Reshaping a nanobody against an HxlR-type helix-turn-helix protein

The target is an HxlR-type helix-turn-helix domain from an Actinomycetes protein, and the binder is a nanobody of 124 residues.

Target sequence: MGLVRDVLARVGDKWTVLVITTLGDGPLRFTALHERIAGVSQRMLSQTLRSLTRDGLITRTAYAEVPPRVEYELTPLGRSLSDTVTHVVRWVQAHQIEIVHNREVFDGAGSAAP

Starting nanobody: QVKLEESGGGLVQAGGSLRLSCAASERSDDIYWTAWFRQAPGAEREFVAVIDWISGNTYYADSVKGRFTISRDNAKVTVYLQMNNLKREDTAVYFCAVAFPDIESLSPSEFDYWGQGTQVTVSS

Folding the sequences together gives this model.
């Protein structure tokens, strides 16, 4: 119950969607994610990555190297969510002209001519 | 913002031990890395040790491997540096520092907040 609401809220979160889609091509380090996701602050990206890791949507791998190397990668569960989000995006893309038209009709009807 | 308080420094004889503590004034879920650096007079800050809060992995400068141990206490958001078999060249001001994003190097520029430092002096 609460989990479903939490996941739906997370999917509606701009930064969550951008992280998941950006990781679609393979593992990335924090700085690569930060560079590719325009406008995200380091704090917001860190919080997003922590939340996604907690839910098992991504993995954080810290390699035993000096200097340290850390990478983030989608899990199979995360890729499943990414595919779901992609279907929603494609639905919007396929219907955007109709949606824009419907909004124009509604907005015009909402302005009653005297 | 995170405020860091170091303690445990002091004067010790060569071969002795000290334990430094670094306590955050409030817990931050964003802290990923806590490190110790040191600075001798006239020198640049030098990496000593770092712990990754998430994995628990620890990394050490070659000069301190086998003698120093970094550890943590999640309940208090406290990181310790156990320094054993201290040498004259370990004399420095020791600073703790934290990084919120994952680090890619051991440079001081990777760390976002710093403590005030605690003096460690090793007498011969």
């Amino acid at each position: 119950m609460g989990l479903v609401r939490d996941v739906l809220a997370r999917v509606g979160d701009k930064w969550t969607v951008l992280v998941i889609t950006t990781l679609g091509d393979g593992p990335l380090r924090f700085t690569a994610l930060h560079e590719r996701i325009a406008g995200v602050s380091q704090r917001m990206l860190s919080q997003t990555l922590r939340s996604l890791t907690r839910d098992g949507l991504i993995t954080r791998t810290a390699y035993a190297e000096v200097p340290p190397r850390v990478e983030y990668e989608l899990t199979p569960l995360g890729r499943s969510l990414s595919d779901t989000v992609t279907h929603v995006v494609r639905w919007v893309q396929a219907h955007q002209i109709e949606i824009v038209h419907n909004r124009e009709v509604f907005d015009g009807a909402g302005s009653a001519a005297p | 913002q995170v405020k860091l308080e170091e303690s445990g420094g002091g004067l010790v004889q060569a071969g002795g031990s000290l334990r430094l503590s670094c306590a955050a004034s409030e817990r931050s879920d964003d802290i990923y890395w806590t490190a110790w650096f040191r600075q001798a007079p006239g020198a640049e800050r030098e990496f000593v040790a770092v712990i990754d809060w998430i994995s628990g992995n620890t990394y050490y400068a070659d000069s301190v491997k086998g003698r120093f141990t970094i550890s943590r206490d999640n309940a208090k958001v406290t990181v310790y540096l156990q320094m054993n078999n201290l040498k004259r060249e370990d004399t420095a001001v020791y600073f703790c520092a934290v990084a919120f994003p994952d680090i890619e190097s051991l440079s001081p520029s990777e760390f976002d907040y710093w403590g005030q430092g605690t003096q460690v002096t090793v007498s011969s």

The site on the target spans helical residues (Phe30, Thr31, Gln42, Arg43, Ser46, Gln47, Arg50), strand residues (Arg60, Ala62, Val70, Tyr72) and loops (Arg29, Tyr63, Glu65 to Pro68). Numbering is sequential along each chain and follows no antibody scheme.

All structures and changes in binding here are predicted, not measured. Every replacement is made in the nanobody, and each variant is compared with the template, the best design so far.

What does S55H do in CDR2?

Prediction: It is expected to reduce affinity sharply. Ser55 only grazes the target's Arg60 and Ala62, and with histidine the complex cannot be modelled reliably. The ring may lack room, but there are no contacts to confirm this.

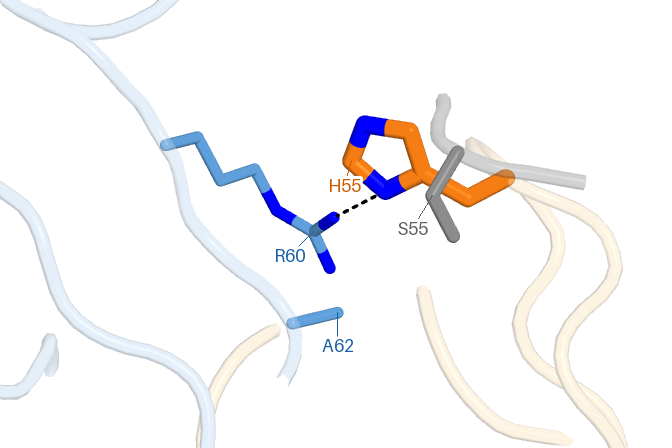
S55H beside target Arg60 and Ala62, with the old side chain gray, the new one orange and target residues blue. In every panel, a dashed line is a polar contact in that particular model; the discussion ignores those that don't recur across predictions.

How does L106F fare in CDR3?

Prediction: It is expected to enhance affinity and joins the template. Leucine rests against the target's Pro67 and Pro68, while phenylalanine lies against Val66 and Pro68. A broad aromatic face probably covers this nonpolar loop better.

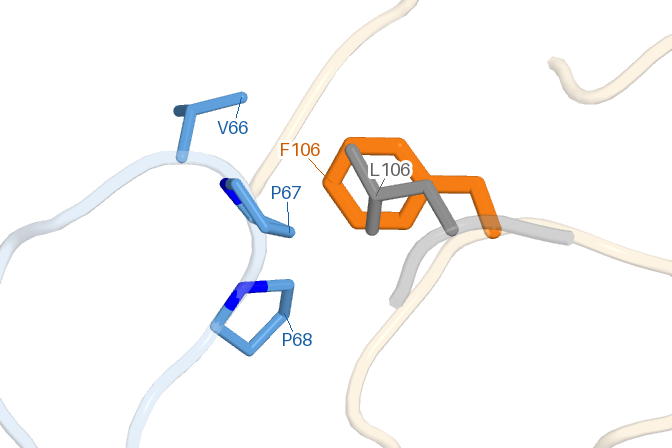
L106F with target Val66, Pro67 and Pro68.

What about E104N, also in CDR3?

Prediction: It scores far below the template. Glu104 forms a salt bridge with the target's Arg29 and a hydrogen bond with Thr31. The shorter, neutral asparagine manages only a hydrogen bond to Arg29, suggesting that the charge pairing and the link to Thr31 matter.

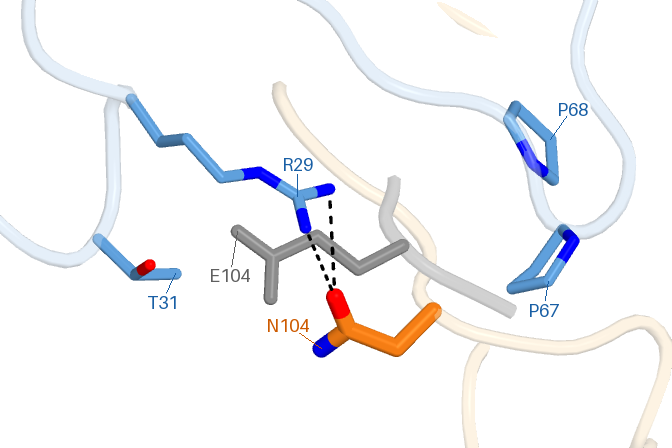
E104N with target Arg29 and Thr31.

What follows from P101A in CDR3?

Prediction: It is expected to help, and is carried forward with Phe106. Alanine keeps proline's contact with the target's Phe30 and adds Gln42, which also gains a hydrogen bond from the binder's Asp112. Removing the rigid ring may let the loop settle more comfortably.

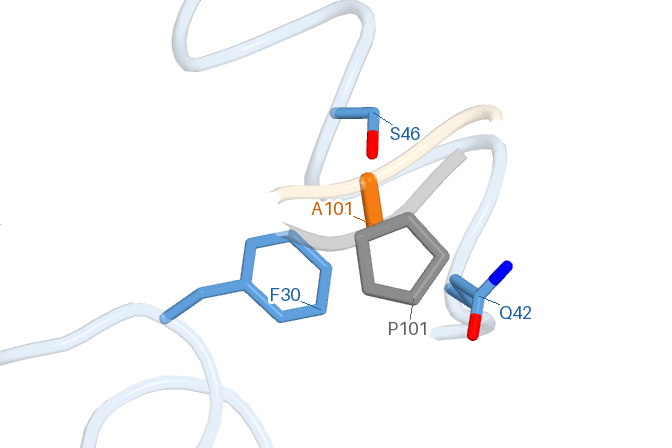
P101A with target Phe30, Gln42 and Ser46.

How does D30Y + Y32E + N57L + D102W compare?

Prediction: It is expected to hurt badly. In CDR1, Tyr30 gives up a salt bridge to the target's Arg43, while Glu32 gains one to Arg60. Leu57 trades a hydrogen bond to the backbone of target Ala62 for nonpolar contact. Trp102 touches a wide patch but loses aspartate's salt bridge to target Arg60 and hydrogen bond to Tyr72. Extra surface apparently cannot replace these polar links, though no single replacement can be blamed.

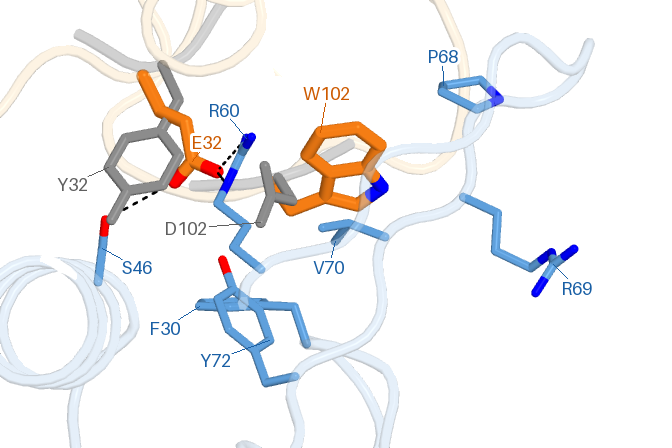
D102W and Y32E with target Phe30, Ser46, Arg60, Val70 and Tyr72.

What does W33F do in CDR1?

Prediction: It scores level with the template, which keeps Trp33. Tryptophan leans on the target's Pro68 and Val70, whereas phenylalanine only brushes Arg60. New contacts from binder Phe100 to target Arg43 and from binder Phe106 to target Pro67 may compensate.

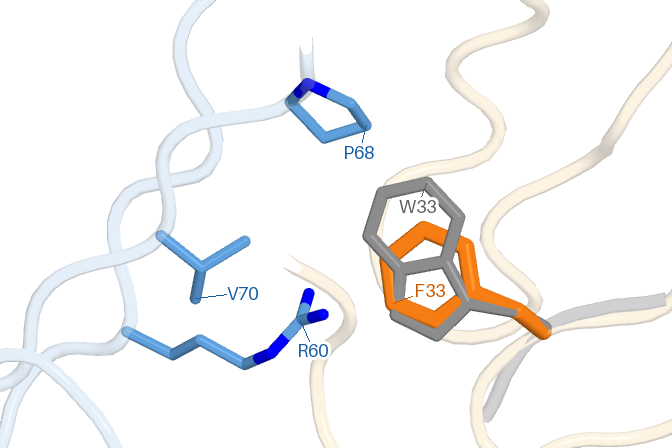
W33F with target Arg60, Pro68 and Val70.

What happens with A101D?

Prediction: Affinity is expected to fall. Aspartate still touches the target's Phe30 and Gln42, and even adds a hydrogen bond to Gln42. That bond may not repay the cost of placing a carboxylate against an aromatic ring and next to the binder's own Asp102.

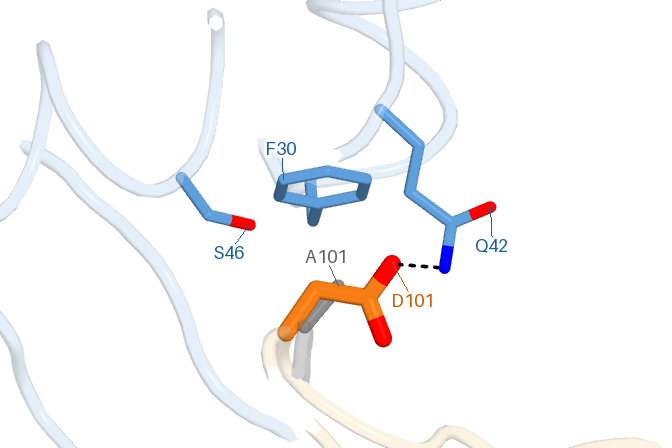
A101D with target Phe30, Gln42 and Ser46.

How does Y32M fare in CDR1?

Prediction: Little change in affinity is expected, and Tyr32 stays. Tyrosine touches the target's Ser46 and hydrogen-bonds to its backbone, while methionine merely skims Ser46, Arg60 and Tyr72. That bond seems to contribute little overall.

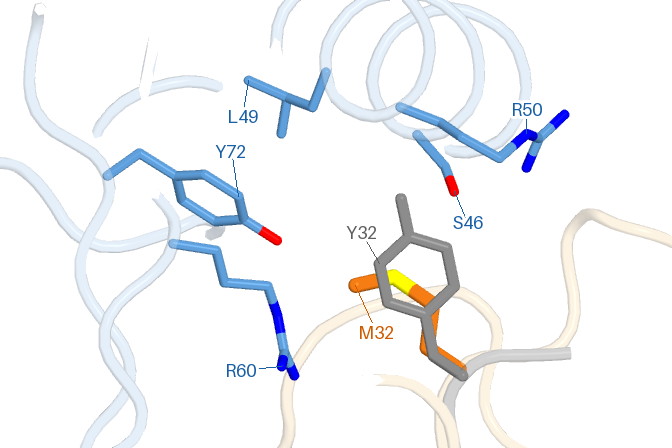
Y32M with target Ser46, Arg60 and Tyr72.

And Y32R at the same position?

Prediction: It scores about even with the template and is not adopted. Arginine keeps the bond to the backbone of target Ser46 and adds hydrogen bonds to Ser46 and Tyr72. It also brings positive charge near target Arg60, and the binder's Asp112 loses its bond to Gln42, so gains and costs may cancel.

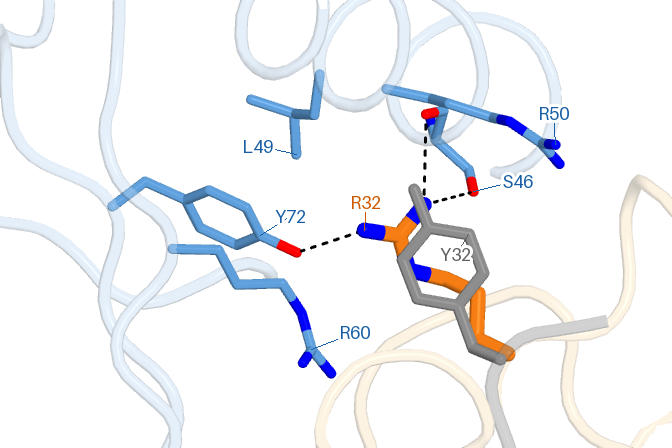
Y32R with target Ser46, Arg60 and Tyr72.

What comes of D30E + F100Y + A101K + I103V?

Prediction: Together they are expected to leave affinity much the same, so the template stands. Glu30 loses the salt bridge to the target's Arg43, and Val103 draws back from Pro68. Tyr100 retains the backbone hydrogen bond to target Ser46, and Lys101 still meets Phe30 and Gln42. The Arg43 bridge looks dispensable, although opposing effects could be hidden within the group.

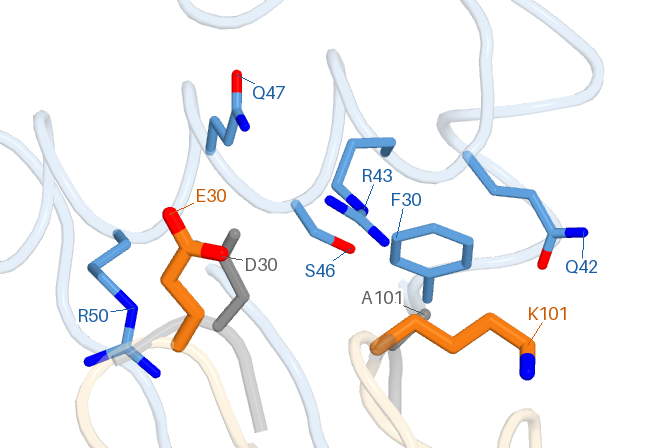
A101K and D30E with target Phe30, Gln42, Arg43, Gln47 and Arg50.

What does Y59N do in CDR2?

Prediction: It scores alongside the template, which retains Tyr59. Tyrosine hydrogen-bonds to the backbone of the target's Tyr63, whereas asparagine makes only glancing contact with Glu65 and Val66. The lost bond may be worth little because water can take its place.

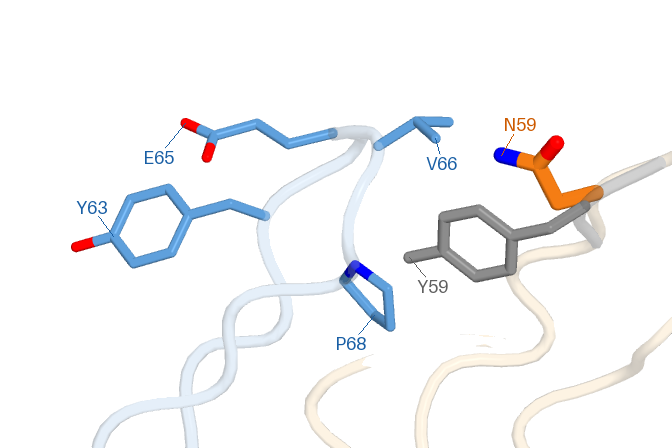
Y59N with target Tyr63, Glu65 and Val66.

How does F100W compare in CDR3?

Prediction: It is expected neither to help nor to hurt, and Phe100 remains. Both residues hydrogen-bond to the target's Ser46 through their own backbone, which probably explains why the size of the ring matters little.

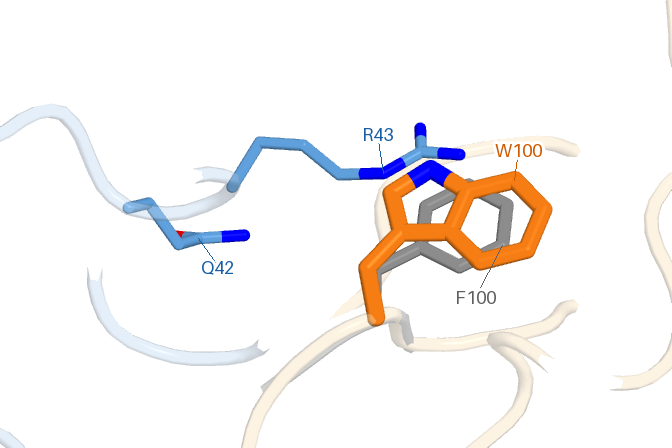
F100W with target Gln42 and Arg43.

What about S28T + W33G + A101P + F106L?

Prediction: A large loss of affinity is expected, and no dependable binding arrangement emerges. Ser28 has no steady target contact to lose, but glycine removes the ring that lies on the target's Pro68 and Val70. The other two replacements undo both earlier gains. Since the starting design accommodates Pro101 and Leu106, Gly33 is a suspect, though it is not tested alone.

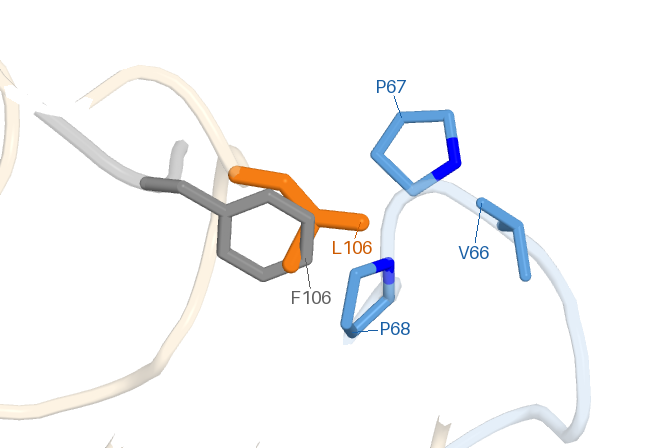
F106L with target Val66, Pro67 and Pro68.

How does D29E + W33F + A101G + E104D fare?

Prediction: It scores below the template. Glu29 keeps its backbone bond to the target's Arg50, Phe33 touches Pro68 but not Val70, and Gly101 nearly loses contact with Phe30 and Gln42. Asp104 preserves the salt bridge to target Arg29 and the hydrogen bond to Thr31, but fits less snugly against them. Thinner contact along CDR3 is a plausible cause, since W33F alone is neutral.

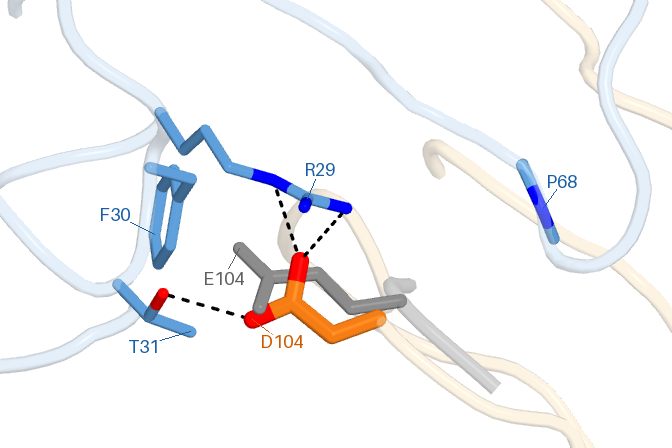
E104D with target Arg29, Phe30 and Thr31.

What does D29E do by itself in CDR1?

Prediction: Affinity is expected to hold steady, and Asp29 stays. The hydrogen bond to the target's Arg50 comes from the binder's backbone and survives the longer side chain. This points to A101G, E104D or a combined effect for the previous loss.

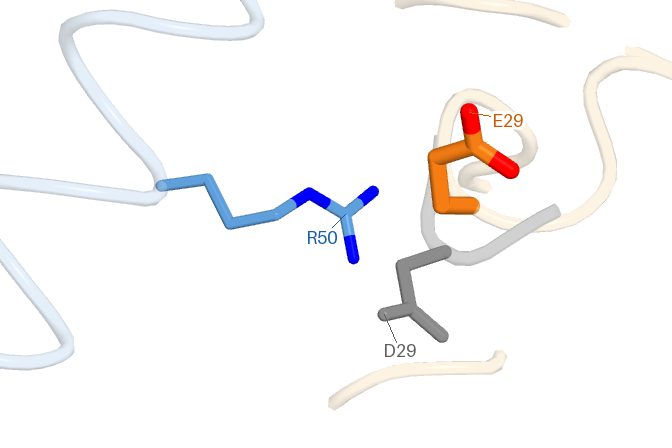
D29E with target Arg50.

What follows from I54D + N57Q + D102L + S105Y?

Prediction: It scores far below the template and cannot be placed on the target with confidence. In the template, Ile54 lies against the target's Arg60, Asn57 bonds to the Ala62 backbone, and Ser105 sits lightly by Pro67 and Pro68. Leucine cannot reproduce the bonds from Asp102 to target Arg60 and Tyr72. Both variants lacking Asp102 fare poorly, but both also alter Asn57 and other positions, so the cause remains uncertain.

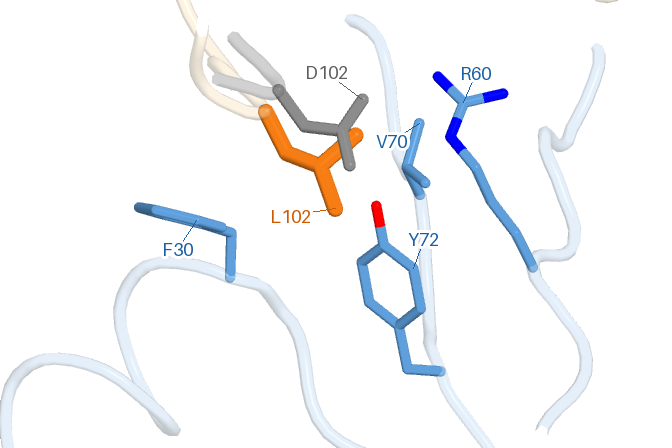
D102L, with the variant laid onto the earlier design's pose, beside target Phe30, Arg60, Val70 and Tyr72.

How does E104L compare?

Prediction: It is expected to reduce affinity greatly. Leucine touches the target's Phe30 and Thr31 but forms neither the Arg29 salt bridge nor the Thr31 hydrogen bond. The binder's Phe100 also loses its backbone bond to target Ser46. Together with E104N, this suggests that an acid here holds CDR3 in place.

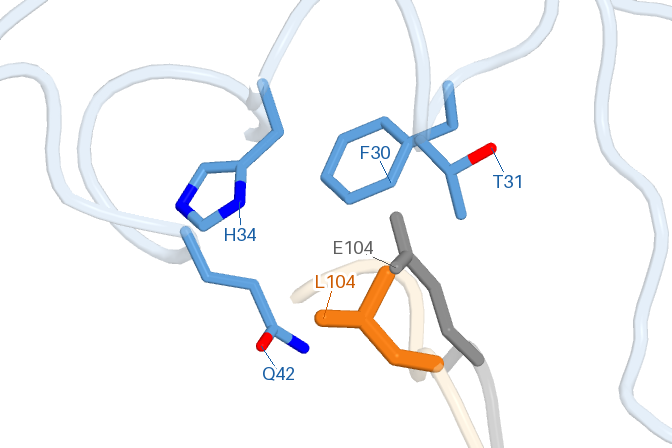
E104L, with the old binder laid onto the new pose, beside target Phe30, Thr31, His34 and Gln42.

What happens with D52E in CDR2?

Prediction: It is expected to hurt severely. Both acids form a salt bridge with the target's Arg60, and the only loss is some contact between binder Asp102 and target Tyr72. The extra methylene may disturb the geometry around Arg60, which both positions engage, but the contacts do not explain so large a drop.

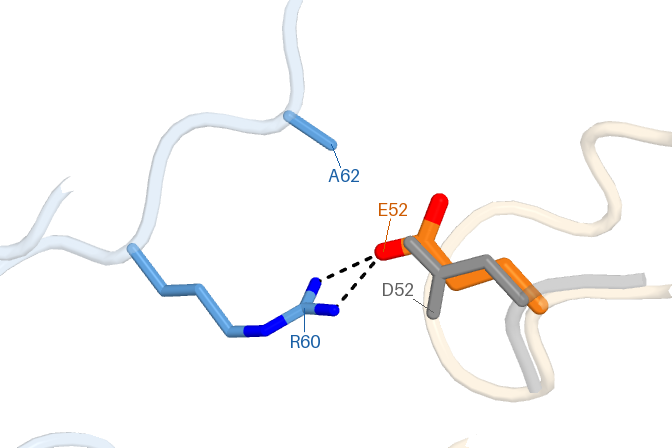
D52E with target Arg60 and Ala62.

What comes of D30S + Y32V + W53L + A99G?

Prediction: It scores above the template and replaces it. Ser30 gives up the salt bridge but rests against the target's Arg43 and bonds through its backbone to Ser46, which Val32 now scarcely reaches. Positions 53 and 99 make no steady target contact before or after. Binder Phe100 gains contact with target Gln42 and Arg43, and Asp102 with Phe30, while Ala101 and Asp112 let go of Gln42. Smaller side chains may let the loops reseat, but the credit belongs to the set.

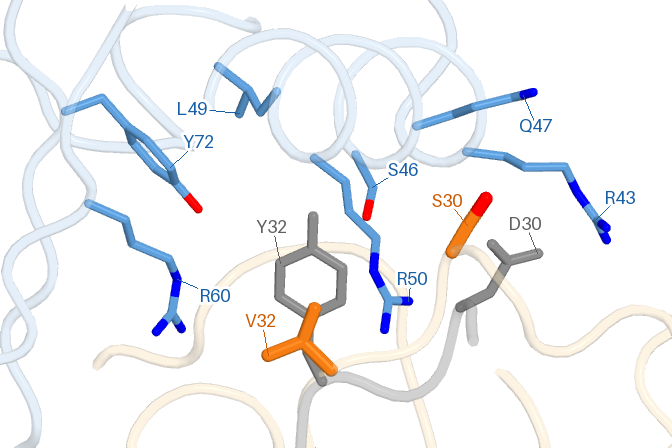
D30S and Y32V with target Arg43, Ser46 and Arg60.

The best design overall carries D30S + Y32V + W53L + A99G + P101A + L106F. It scores far above the starting nanobody, and its interface is predicted with confidence.

Final nanobody: QVKLEESGGGLVQAGGSLRLSCAASERSDSIVWTAWFRQAPGAEREFVAVIDLISGNTYYADSVKGRFTISRDNAKVTVYLQMNNLKREDTAVYFCAVGFADIESFSPSEFDYWGQGTQVTVSS

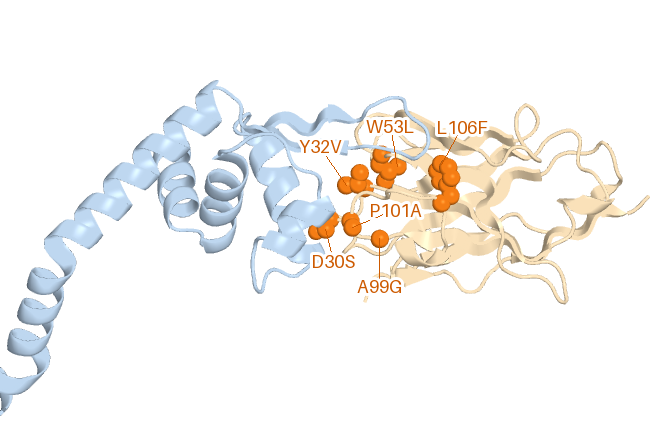
The whole final complex, with the target pale blue, the binder pale orange and side chains that differ from the start as orange spheres.

What does this target want from a binder?

The predictions favor well-placed acids facing its arginines: Glu104 for target Arg29 and Thr31, and Asp52 for target Arg60. Asp102, which links target Arg60 and Tyr72, also looks worth keeping, though it is never replaced alone. Nonpolar contact completes the interface, with Phe106 on the target's Val66 and Pro68, an aromatic residue at binder position 33, and Ala101 against target Phe30.

Binder positions 29, 32, 59 and 100 tolerate the single replacements tried, and smaller residues at 30, 32, 53 and 99 are favored as a group. The predictions argue against neutral residues at 104, glutamate at 52, histidine at 55, and aspartate or proline at 101. An added hydrogen bond or a wider contact patch does not by itself mean better predicted affinity.